# An antibody Fv against a Rieske 2Fe-2S protein

The starting design is an antibody Fv that sits on an Actinomycetes Rieske 2Fe-2S domain-containing protein through its VH loops and CDR-L1. All structures and effects on binding here are computed, not measured.

Target: MNDNGIRVAALDDIPVGEGIAIDRSVTGTADDIALLRDDDGTVWALDDTCTHDTASLSEGWVEGGCVECPRHSSMFDLKTGAVQCPPATEDTRPHRVEVHDGDVYVFPNEQP

Starting design: VH: QVQLVQSGAEVKKPGASVKVSCKASGYNVTVLVRNWVRQAPRQGLEWMGMIHLSNGDTRYAQKFKDRVTMTRDTSTSTVYMELSSLRSEDTAVYYCARGGVLISTRGFFYWGQGTLVTVSS VL: DIVMTQTPLSLSVTPGQPASISCRSSESVLYRIGYDDLYWYLHKPGQPPQLLIYLGSKRYSGVPDRFSGSGSGTDFTLKISRVEAEDVGVYYCMQYLKDPPTFGGGTKVEIK

Folding the sequences together gives this model.
Amino acid sequence: MNDNGIRVAALDDIPVGEGIAIDRSVTGTADDIALLRDDDGTVWALDDTCTHDTASLSEGWVEGGCVECPRHSSMFDLKTGAVQCPPATEDTRPHRVEVHDGDVYVFPNEQP
Amino acid sequence: QVQLVQSGAEVKKPGASVKVSCKASGYNVTVLVRNWVRQAPRQGLEWMGMIHLSNGDTRYAQKFKDRVTMTRDTSTSTVYMELSSLRSEDTAVYYCARGGVLISTRGFFYWGQGTLVTVSS
Amino acid sequence: DIVMTQTPLSLSVTPGQPASISCRSSESVLYRIGYDDLYWYLHKPGQPPQLLIYLGSKRYSGVPDRFSGSGSGTDFTLKISRVEAEDVGVYYCMQYLKDPPTFGGGTKVEIK
């Protein structure tokens, strides 16, 4: 078990193709953290605020290694946070995630 | 169902210190931030600070930063608030409070029963 | 600090009549689109504060539907459609957007 990880959710609480947002006071981070579950079941973490506006990425759609912002359809790579299409022009930040015995752990500000 | 259970009422003299405990019990203890809020007689609610249970990080309201110390015991899910150099105006009910893990539950959703601290000369 | 100003300071209400409490913040408390970081509590003697409304307008579980919250940004209102004896107490708004979290000065509601 990694001692720096923060247990934030049960895996089953994150529907495939969707996300949940973890409050920044829990993670100690500048932004909240979106936990995003890809169509293969893998969980990724990004800063929750879309870099285009104040929309929550956790309310977006997750498919094929990307999340689509629910407001204006900017897309971000789940692994790298790299912006994939406008209107966003800036990358977001990924955070490392590990799953152990059905529990999701976030390692804030660490690369996946 | 989450419960926050605080230590009992205390009577102190000016210049003394008080240490109030707040233990979490129940099934979901994943939220690691505990806040402290007080209410003096005929006054409103006032945030004092918070502690992160897992790493011990603290943030204190400016008014209290020189007199308050918050600590934790992770093995018992307990946090402590110690207020030093007590004055009569520190007579108040002291509450611990926390929210949930998600951004939809970030306010103070759960409160302890309160601890009356009376400071009298 | 974000200053939270409540009006009125007290209300004396005939049972069954409506009540309305205003809360104004010195800065916007908008956290996310659809999420104003504004909370309403009822504080009764001898009890901890009770959450009524979170995120500006969402009713907490178990709170009667006679309680409603509205507003956005800097101006918020708590309404009680029909005041009952159990509604007596001091009502507080709170913002959680910025450190330190701050409360309004309170509005005492009494039955006349």
């Amino acid at each position: 078990m990694n001692d720096n990880g923060i247990r934030v959710a049960a895996l089953d609480d994150i529907p495939v193709g969707e996300g949940i947002a973890i409050d920044r006071s829990v993670t100690g981070t500048a932004d909240d953290i979106a936990l995003l579950r890809d169509d293969d079941g893998t969980v990724w973490a990004l800063d929750d605020t879309c870099t285009h506006d104040t929309a929550s990425l956790s309310e977006g759609w997750v498919e094929g290694g990307c999340v689509e912002c629910p407001r204006h359809s900017s897309m971000f790579d789940l692994k790298t946070g790299a912006v994939q299409c406008p209107p966003a022009t800036e990358d977001t930040r990924p955070h490392r995630v590990e799953v152990h015995d059905g529990d999701v752990y976030v390692f804030p500000n660490e690369q996946p | 169902q989450v419960q926050l259970v605080q230590s009992g009422a205390e009577v102190k003299k000016p210049g003394a210190s008080v240490k109030v405990s707040c233990k979490a019990s129940g099934y979901n203890v994943t939220v690691l931030v505990r806040n402290w809020v007080r209410q003096a007689p005929r006054q409103g609610l006032e945030w004092m600070g918070m502690i992160h249970l897992s790493n011990g990080d603290t943030r204190y309201a400016q008014k209290f930063k020189d007199r308050v110390t918050m600590t934790r015991d992770t093995s018992t899910s307990t946090v402590y608030m110690e207020l030093s150099s007590l004055r009569s105006e520190d007579t108040a009910v002291y509450y611990c409070a926390r929210g949930g893990v998600l951004i939809s539950t970030r306010g103070f959703f759960y409160w302890g029963q309160g601890t009356l601290v009376t400071v009298s000369s | 600090d974000i200053v939270m100003t409540q009006t009125p300071l007290s209300l004396s209400v005939t049972p069954g009549q409506p009540a309305s409490i205003s809360c104004r913040s010195s800065e916007s408390v908008l956290y996310r689109i659809g999420y104003d970081d504004l909370y309403w509590y009822l504080h009764k003697p001898g009890q901890p504060p009770q959450l009524l409304i979170y995120l500006g307008s969402k009713r907490y579980s178990g709170v009667p539907d006679r309680f409603s919250g509205s507003g956005s940004g800097t101006d918020f209102t708590l309404k009680i459609s029909r005041v009952e004896a159990e509604d007596v107490g001091v009502y507080y708004c709170m913002q959680y957007l910025k450190d330190p979290p701050t409360f309004g000065g309170g509005t005492k509601v009494e039955i006349k």

Numbering is sequential along each chain. Binder residues are marked VH or VL, and unmarked residues are the target's.

CDR-H3 lies along the target's I20 to D23 stretch, making backbone hydrogen bonds. CDR-H1 touches I6, R7 and S25, and CDR-H2 reaches V26. CDR-L1 faces an acidic surface that includes D31, D32, D48 and E59. Each variant is made from and compared with the template, the best design so far.

## Variant 1

Q: Does Y to L at VL position 31 weaken or strengthen the association?

A: It is predicted to weaken it greatly. The tyrosine hydrogen-bonds to D32, which a leucine side chain cannot do, and the variant has no reliable pose.

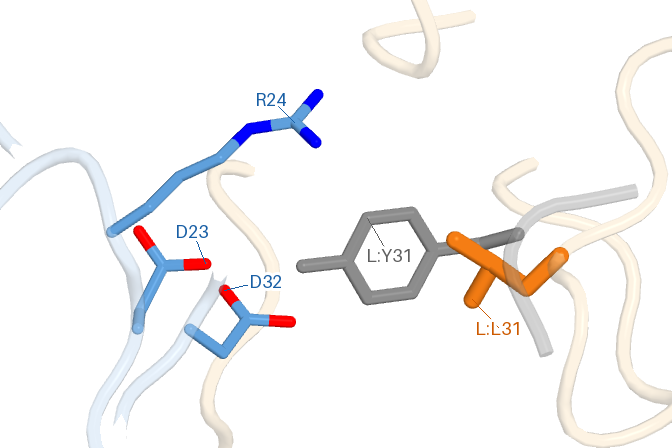
VL Y to L at position 31, overlaid on the template pose near D23, R24 and D32, with the old side chain gray, the new orange and target residues blue. Only one of the repeated predictions is pictured each time, with dashes for its possible hydrogen bonds; the text goes by what most predictions agree on, which may be fewer bonds.

## Variant 2

Q: Is binding better after H to N at VH position 52, or not?

A: Not; predicted binding is far worse. The histidine hydrogen-bonds to the V26 backbone. With asparagine the placement is uncertain, perhaps because this polar side chain is too short to reach.

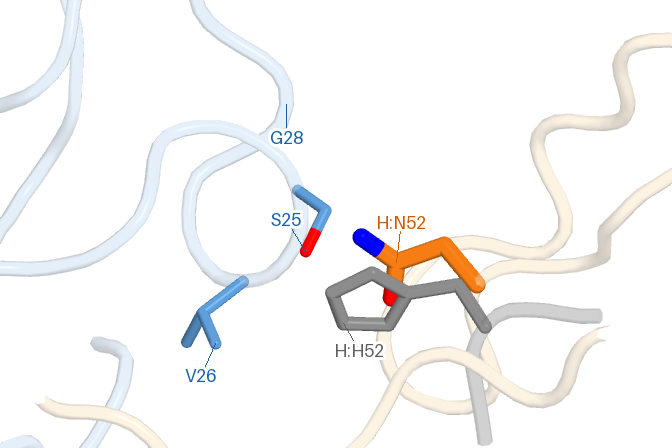
VH H to N at position 52, with S25, V26 and G28.

## Variant 3

Q: Gain, loss or no change from I to K at VH position 103?

A: A large predicted loss. The isoleucine pairs its backbone with A21 and rests against A21, D23 and D32. Lysine yields no dependable pose despite the nearby acids, suggesting that packing matters more than charge here.

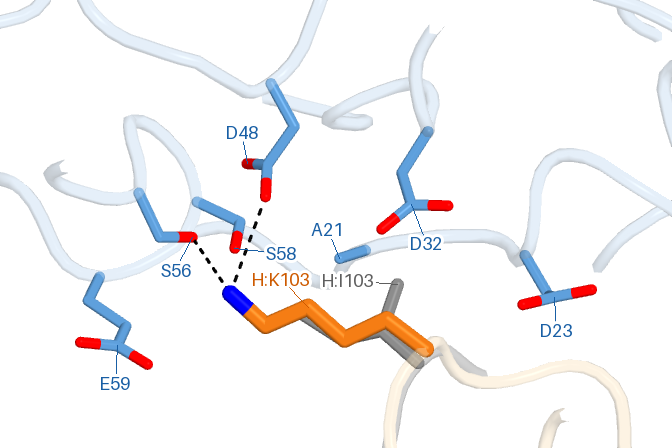
VH I to K at position 103, with A21, D23 and D32.

## Variant 4

Q: Is binding preserved with I to N at VH position 103?

A: No, it is sharply reduced in the model, which cannot place the Fv confidently. A polar amide probably replaces isoleucine's packing beside A21 poorly.

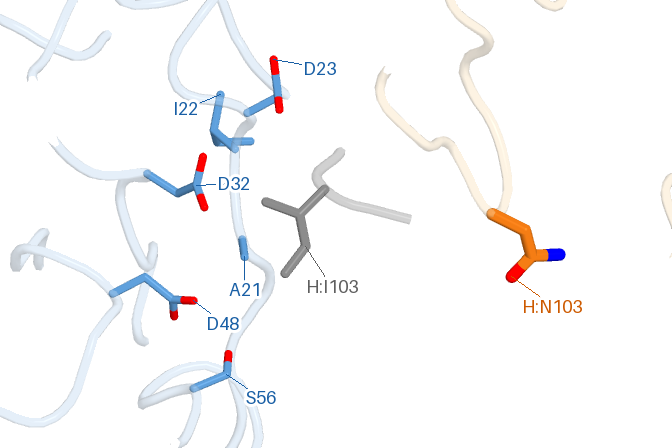
VH I to N at position 103, overlaid on the template pose near A21, D23 and D32.

## Variant 5

Q: Does R to K at VL position 32 weaken or strengthen the association?

A: It strengthens the predicted association greatly, and this becomes the template. Lysine keeps arginine's salt bridges to D31, D32 and D48 and its hydrogen bond to T49, though it lies near the positive R24. VL I33 gains a backbone hydrogen bond with T54, and VH V101 trades contact with V8 for V26. The smaller charged group may let CDR-L1 settle closer.

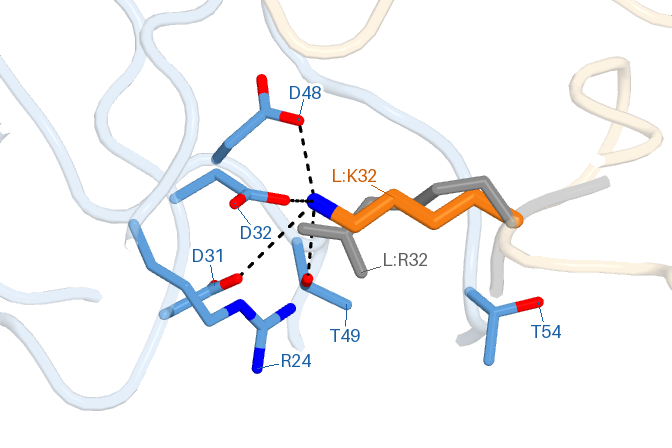
VL R to K at position 32, with R24, D31, D32, D48 and T49.

## Variant 6

Q: Is binding better after Y to H at VL position 31?

A: No, it is computed to be much worse. In this template the tyrosine hydrogen-bonds to R24 and D32 and lies against D32. Histidine leaves the pose unresolved; its shorter ring may not span the gap.

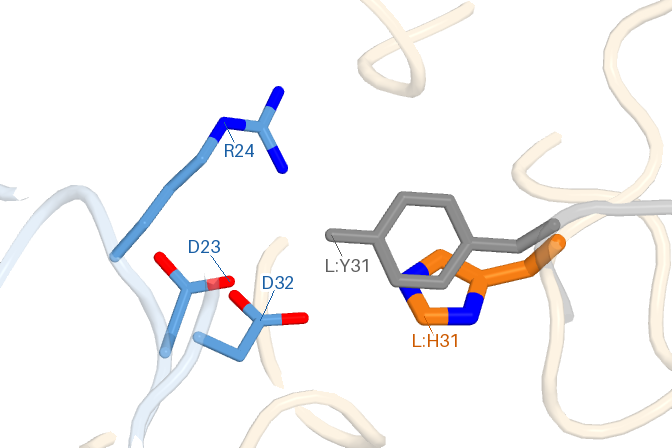
VL Y to H at position 31, with D23, R24 and D32.

## Variant 7

Q: Gain, loss or no change from V to A at VH position 101?

A: A heavy predicted loss, with no trustworthy pose. Valine nestles against I22 and V26 while its backbone bonds to D23. Alanine offers the same backbone, so the missing hydrophobic bulk is the likely cause.

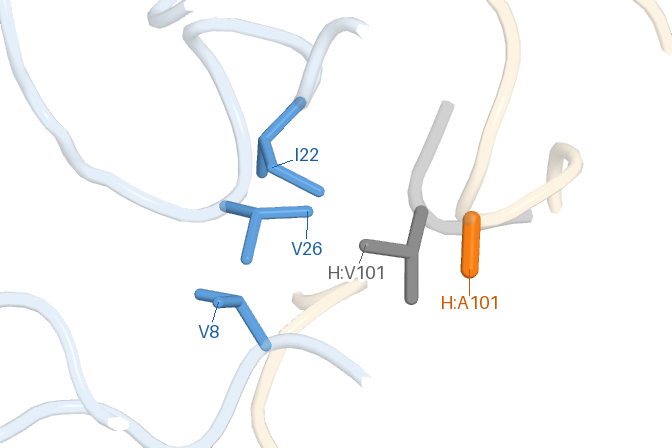
VH V to A at position 101, overlaid on the template pose near V8, I22 and V26.

## Variant 8

Q: Is binding preserved with Y to R at VL position 35?

A: No, modelled binding falls steeply. Tyrosine both hydrogen-bonds to E59 and leans on it. Arginine could in principle form a salt bridge there, yet no clear pose emerges.

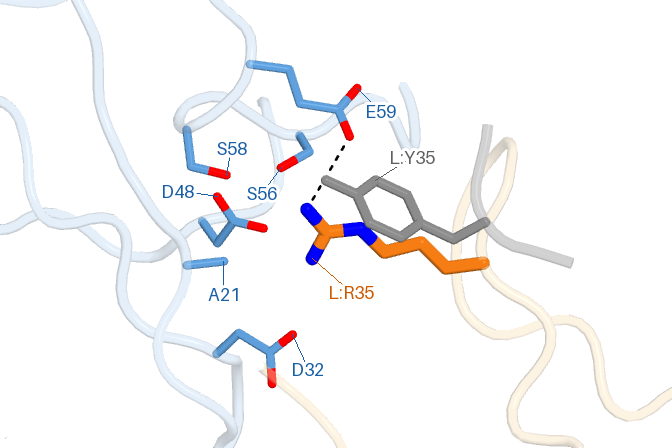
VL Y to R at position 35, with S56, S58 and E59.

## Variant 9

Q: Does Y to K at VL position 35 weaken or strengthen the association?

A: It weakens it severely in the prediction, again leaving the placement in doubt. A flexible positive side chain seems no substitute for tyrosine's ring and hydroxyl at E59.

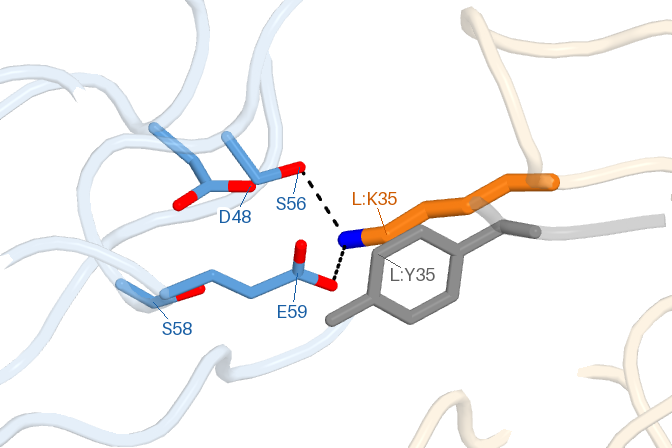
VL Y to K at position 35, with D48, S56, S58 and E59.

## Variant 10

Q: Is binding better after I to T at VH position 103, or not?

A: Not; it is predicted to be far worse, without a settled pose. Threonine branches like isoleucine but is smaller and polar, so branching alone appears insufficient against A21, D23 and D32.

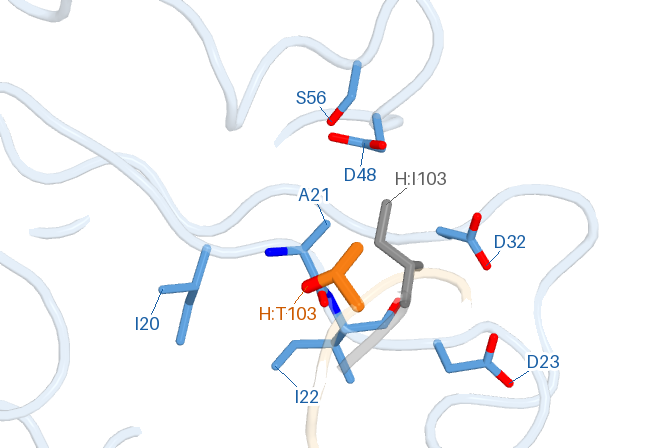
VH I to T at position 103, overlaid on the template pose near A21, D23 and D32.

## Variant 11

Q: Gain, loss or no change from Y to K at VL position 31?

A: A large computed loss, and the Fv cannot be placed reliably. Tyrosine bonds to both R24 and D32. Lysine might suit the acid, but it lacks the ring and could repel R24.

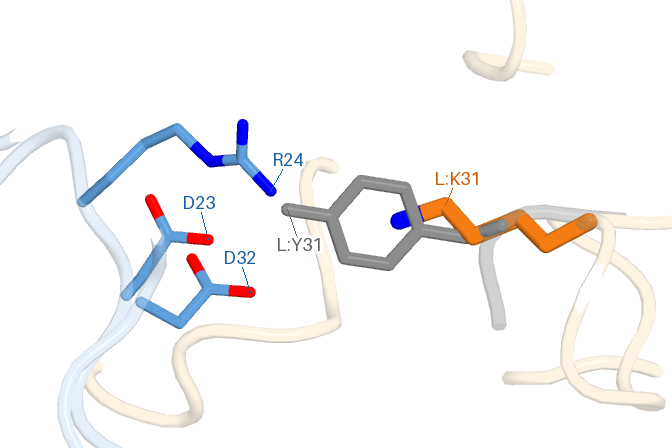
VL Y to K at position 31, overlaid on the template pose near D23, R24 and D32.

## Variant 12

Q: Is binding preserved with Y to W at VL position 35?

A: No, predicted binding is reduced. Tryptophan loses the hydrogen bond and only grazes E59. The drop is smaller than with arginine or lysine, suggesting that an aromatic ring does part of tyrosine's job.

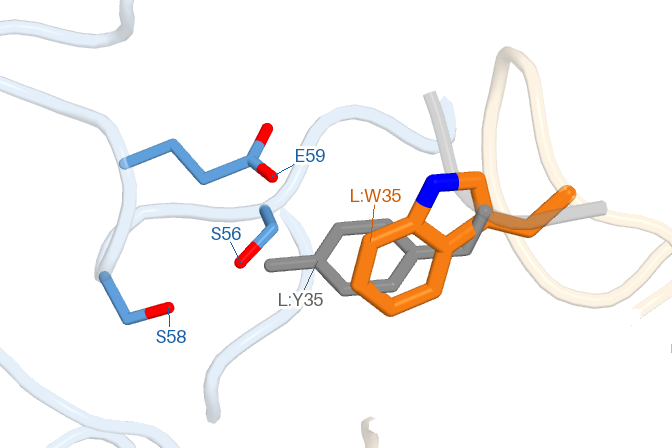
VL Y to W at position 35, with S56, S58 and E59.

## Variant 13

Q: Does L to H at VH position 102 weaken or strengthen the association?

A: It is expected to weaken it greatly. Leucine makes a hydrophobic contact with I20 on a target strand. Histidine gives no convincing pose, plausibly because it is too polar for that surface.

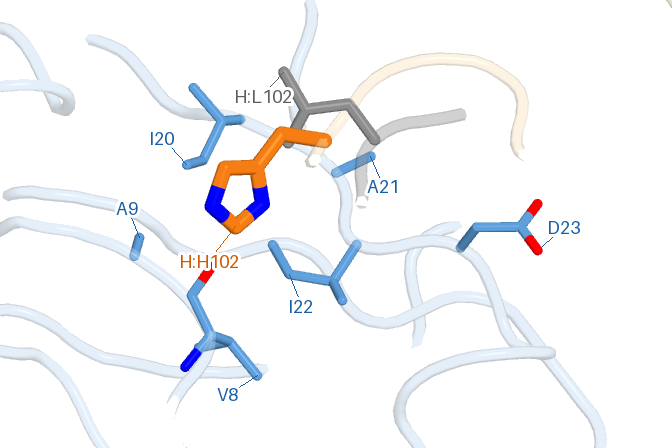
VH L to H at position 102, overlaid on the template pose near V8, I20 and I22.

## Variant 14

Q: Is binding better after P to Y at VL position 101?

A: Better, yes, by prediction, and the substitution joins VL K32 in the template. Neither residue at this CDR-L3 position holds a steady target contact. Elsewhere, VH Y27 now packs against R7, but the contacts do not explain the link.

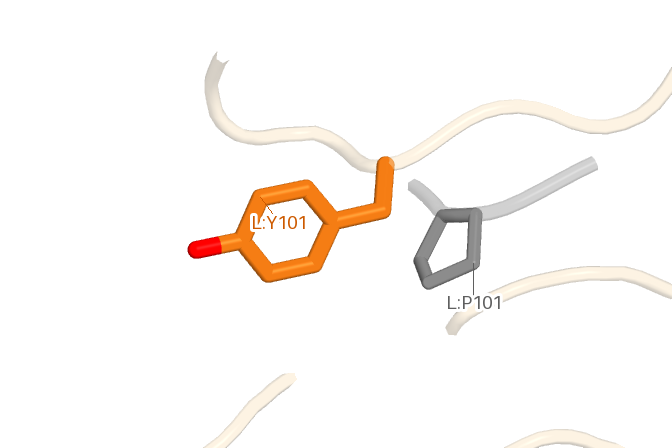
VL P to Y at position 101, with no target residue close enough to draw.

## Variant 15

Q: Gain, loss or no change from L to Y at VH position 32?

A: A predicted loss. In this template the leucine touches S25 and V26 and makes a backbone hydrogen bond with S25. Tyrosine keeps only the V26 contact; its bulk may push CDR-H1 off this short helix.

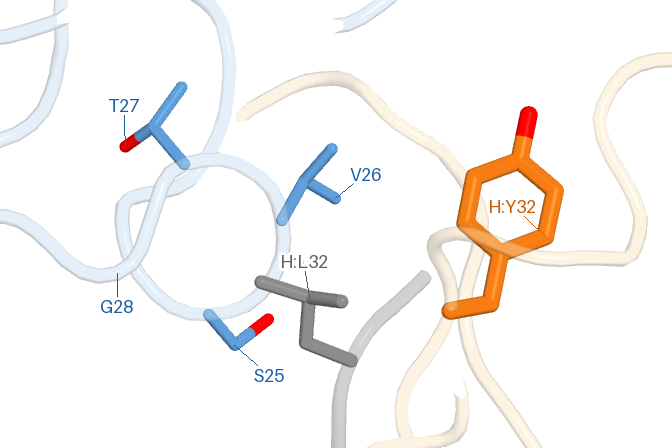
VH L to Y at position 32, with S25, V26, T27 and G28.

## Variant 16

Q: Is binding preserved with Y to F at VL position 31?

A: No, it is greatly reduced in the model. Phenylalanine still rests on R24 but loses the hydrogen bonds to R24 and D32 and the packing against D32. VH Y27 also leaves R7. Only the hydroxyl is removed, so that group appears crucial.

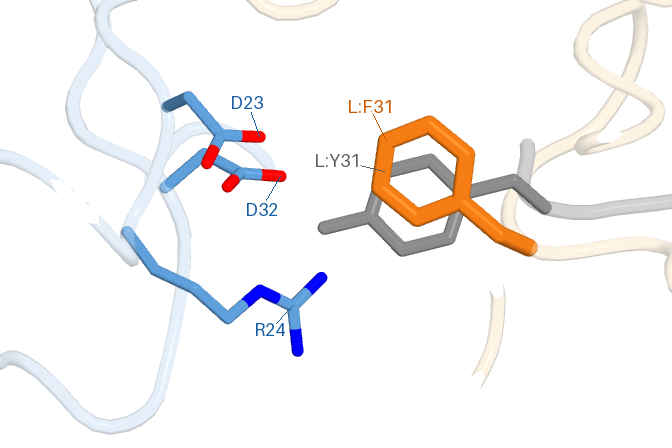
VL Y to F at position 31, with D23, R24 and D32.

## Variant 17

Q: Does R to Y at VH position 34 weaken or strengthen the association?

A: It strengthens the predicted association and is carried forward. Neither residue touches the target consistently, but CDR-H1 neighbours gain contacts: VH Y27 hydrogen-bonds to D103, VH N28 bonds to the R7 backbone, and VH V31 meets I6. Meanwhile VH V101 loses contact with V26. Tyrosine may act indirectly by reshaping CDR-H1.

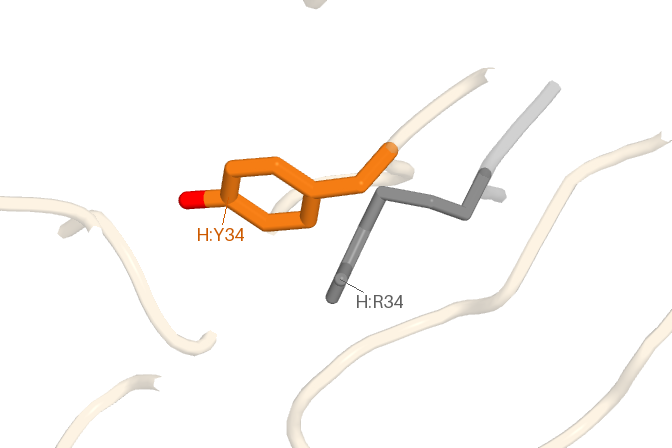
VH R to Y at position 34, with no target residue close enough to draw.

## What the target wants

The best design is variant 17, which combines VL K32, VL Y101 and VH Y34. It is predicted to bind far better than the starting design, with a confidently modelled interface.

Final design: VH: QVQLVQSGAEVKKPGASVKVSCKASGYNVTVLVYNWVRQAPRQGLEWMGMIHLSNGDTRYAQKFKDRVTMTRDTSTSTVYMELSSLRSEDTAVYYCARGGVLISTRGFFYWGQGTLVTVSS VL: DIVMTQTPLSLSVTPGQPASISCRSSESVLYKIGYDDLYWYLHKPGQPPQLLIYLGSKRYSGVPDRFSGSGSGTDFTLKISRVEAEDVGVYYCMQYLKDPYTFGGGTKVEIK

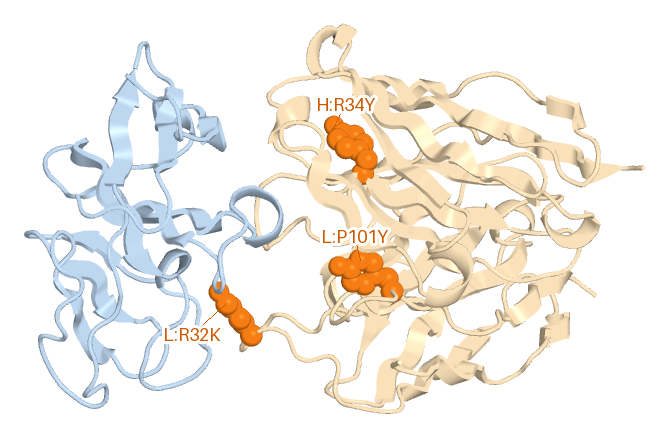
The final complex, with the target pale blue, the binder pale orange and side chains that differ from the start as orange spheres.

The predictions favor a hydrophobic CDR-H3, with VH V101, L102 and I103 covering the I20 to D23 stretch and pairing with its backbone. Beside the acidic surface they favor lysine over arginine at VL 32, and tyrosines at VL 31 and 35 that both pack and hydrogen-bond. Near S25 and V26 they prefer histidine to asparagine at VH 52 and leucine to tyrosine at VH 32. Tyrosines at VH 34 and VL 101 seem to help indirectly, alongside broader CDR-H1 contact.

The predictions argue against shrinking VH V101, making VH 102 or 103 polar, and replacing either CDR-L1 tyrosine, even with another aromatic. Nearby acids alone do not justify a positive charge: it fares badly at VH 103, VL 31 and VL 35.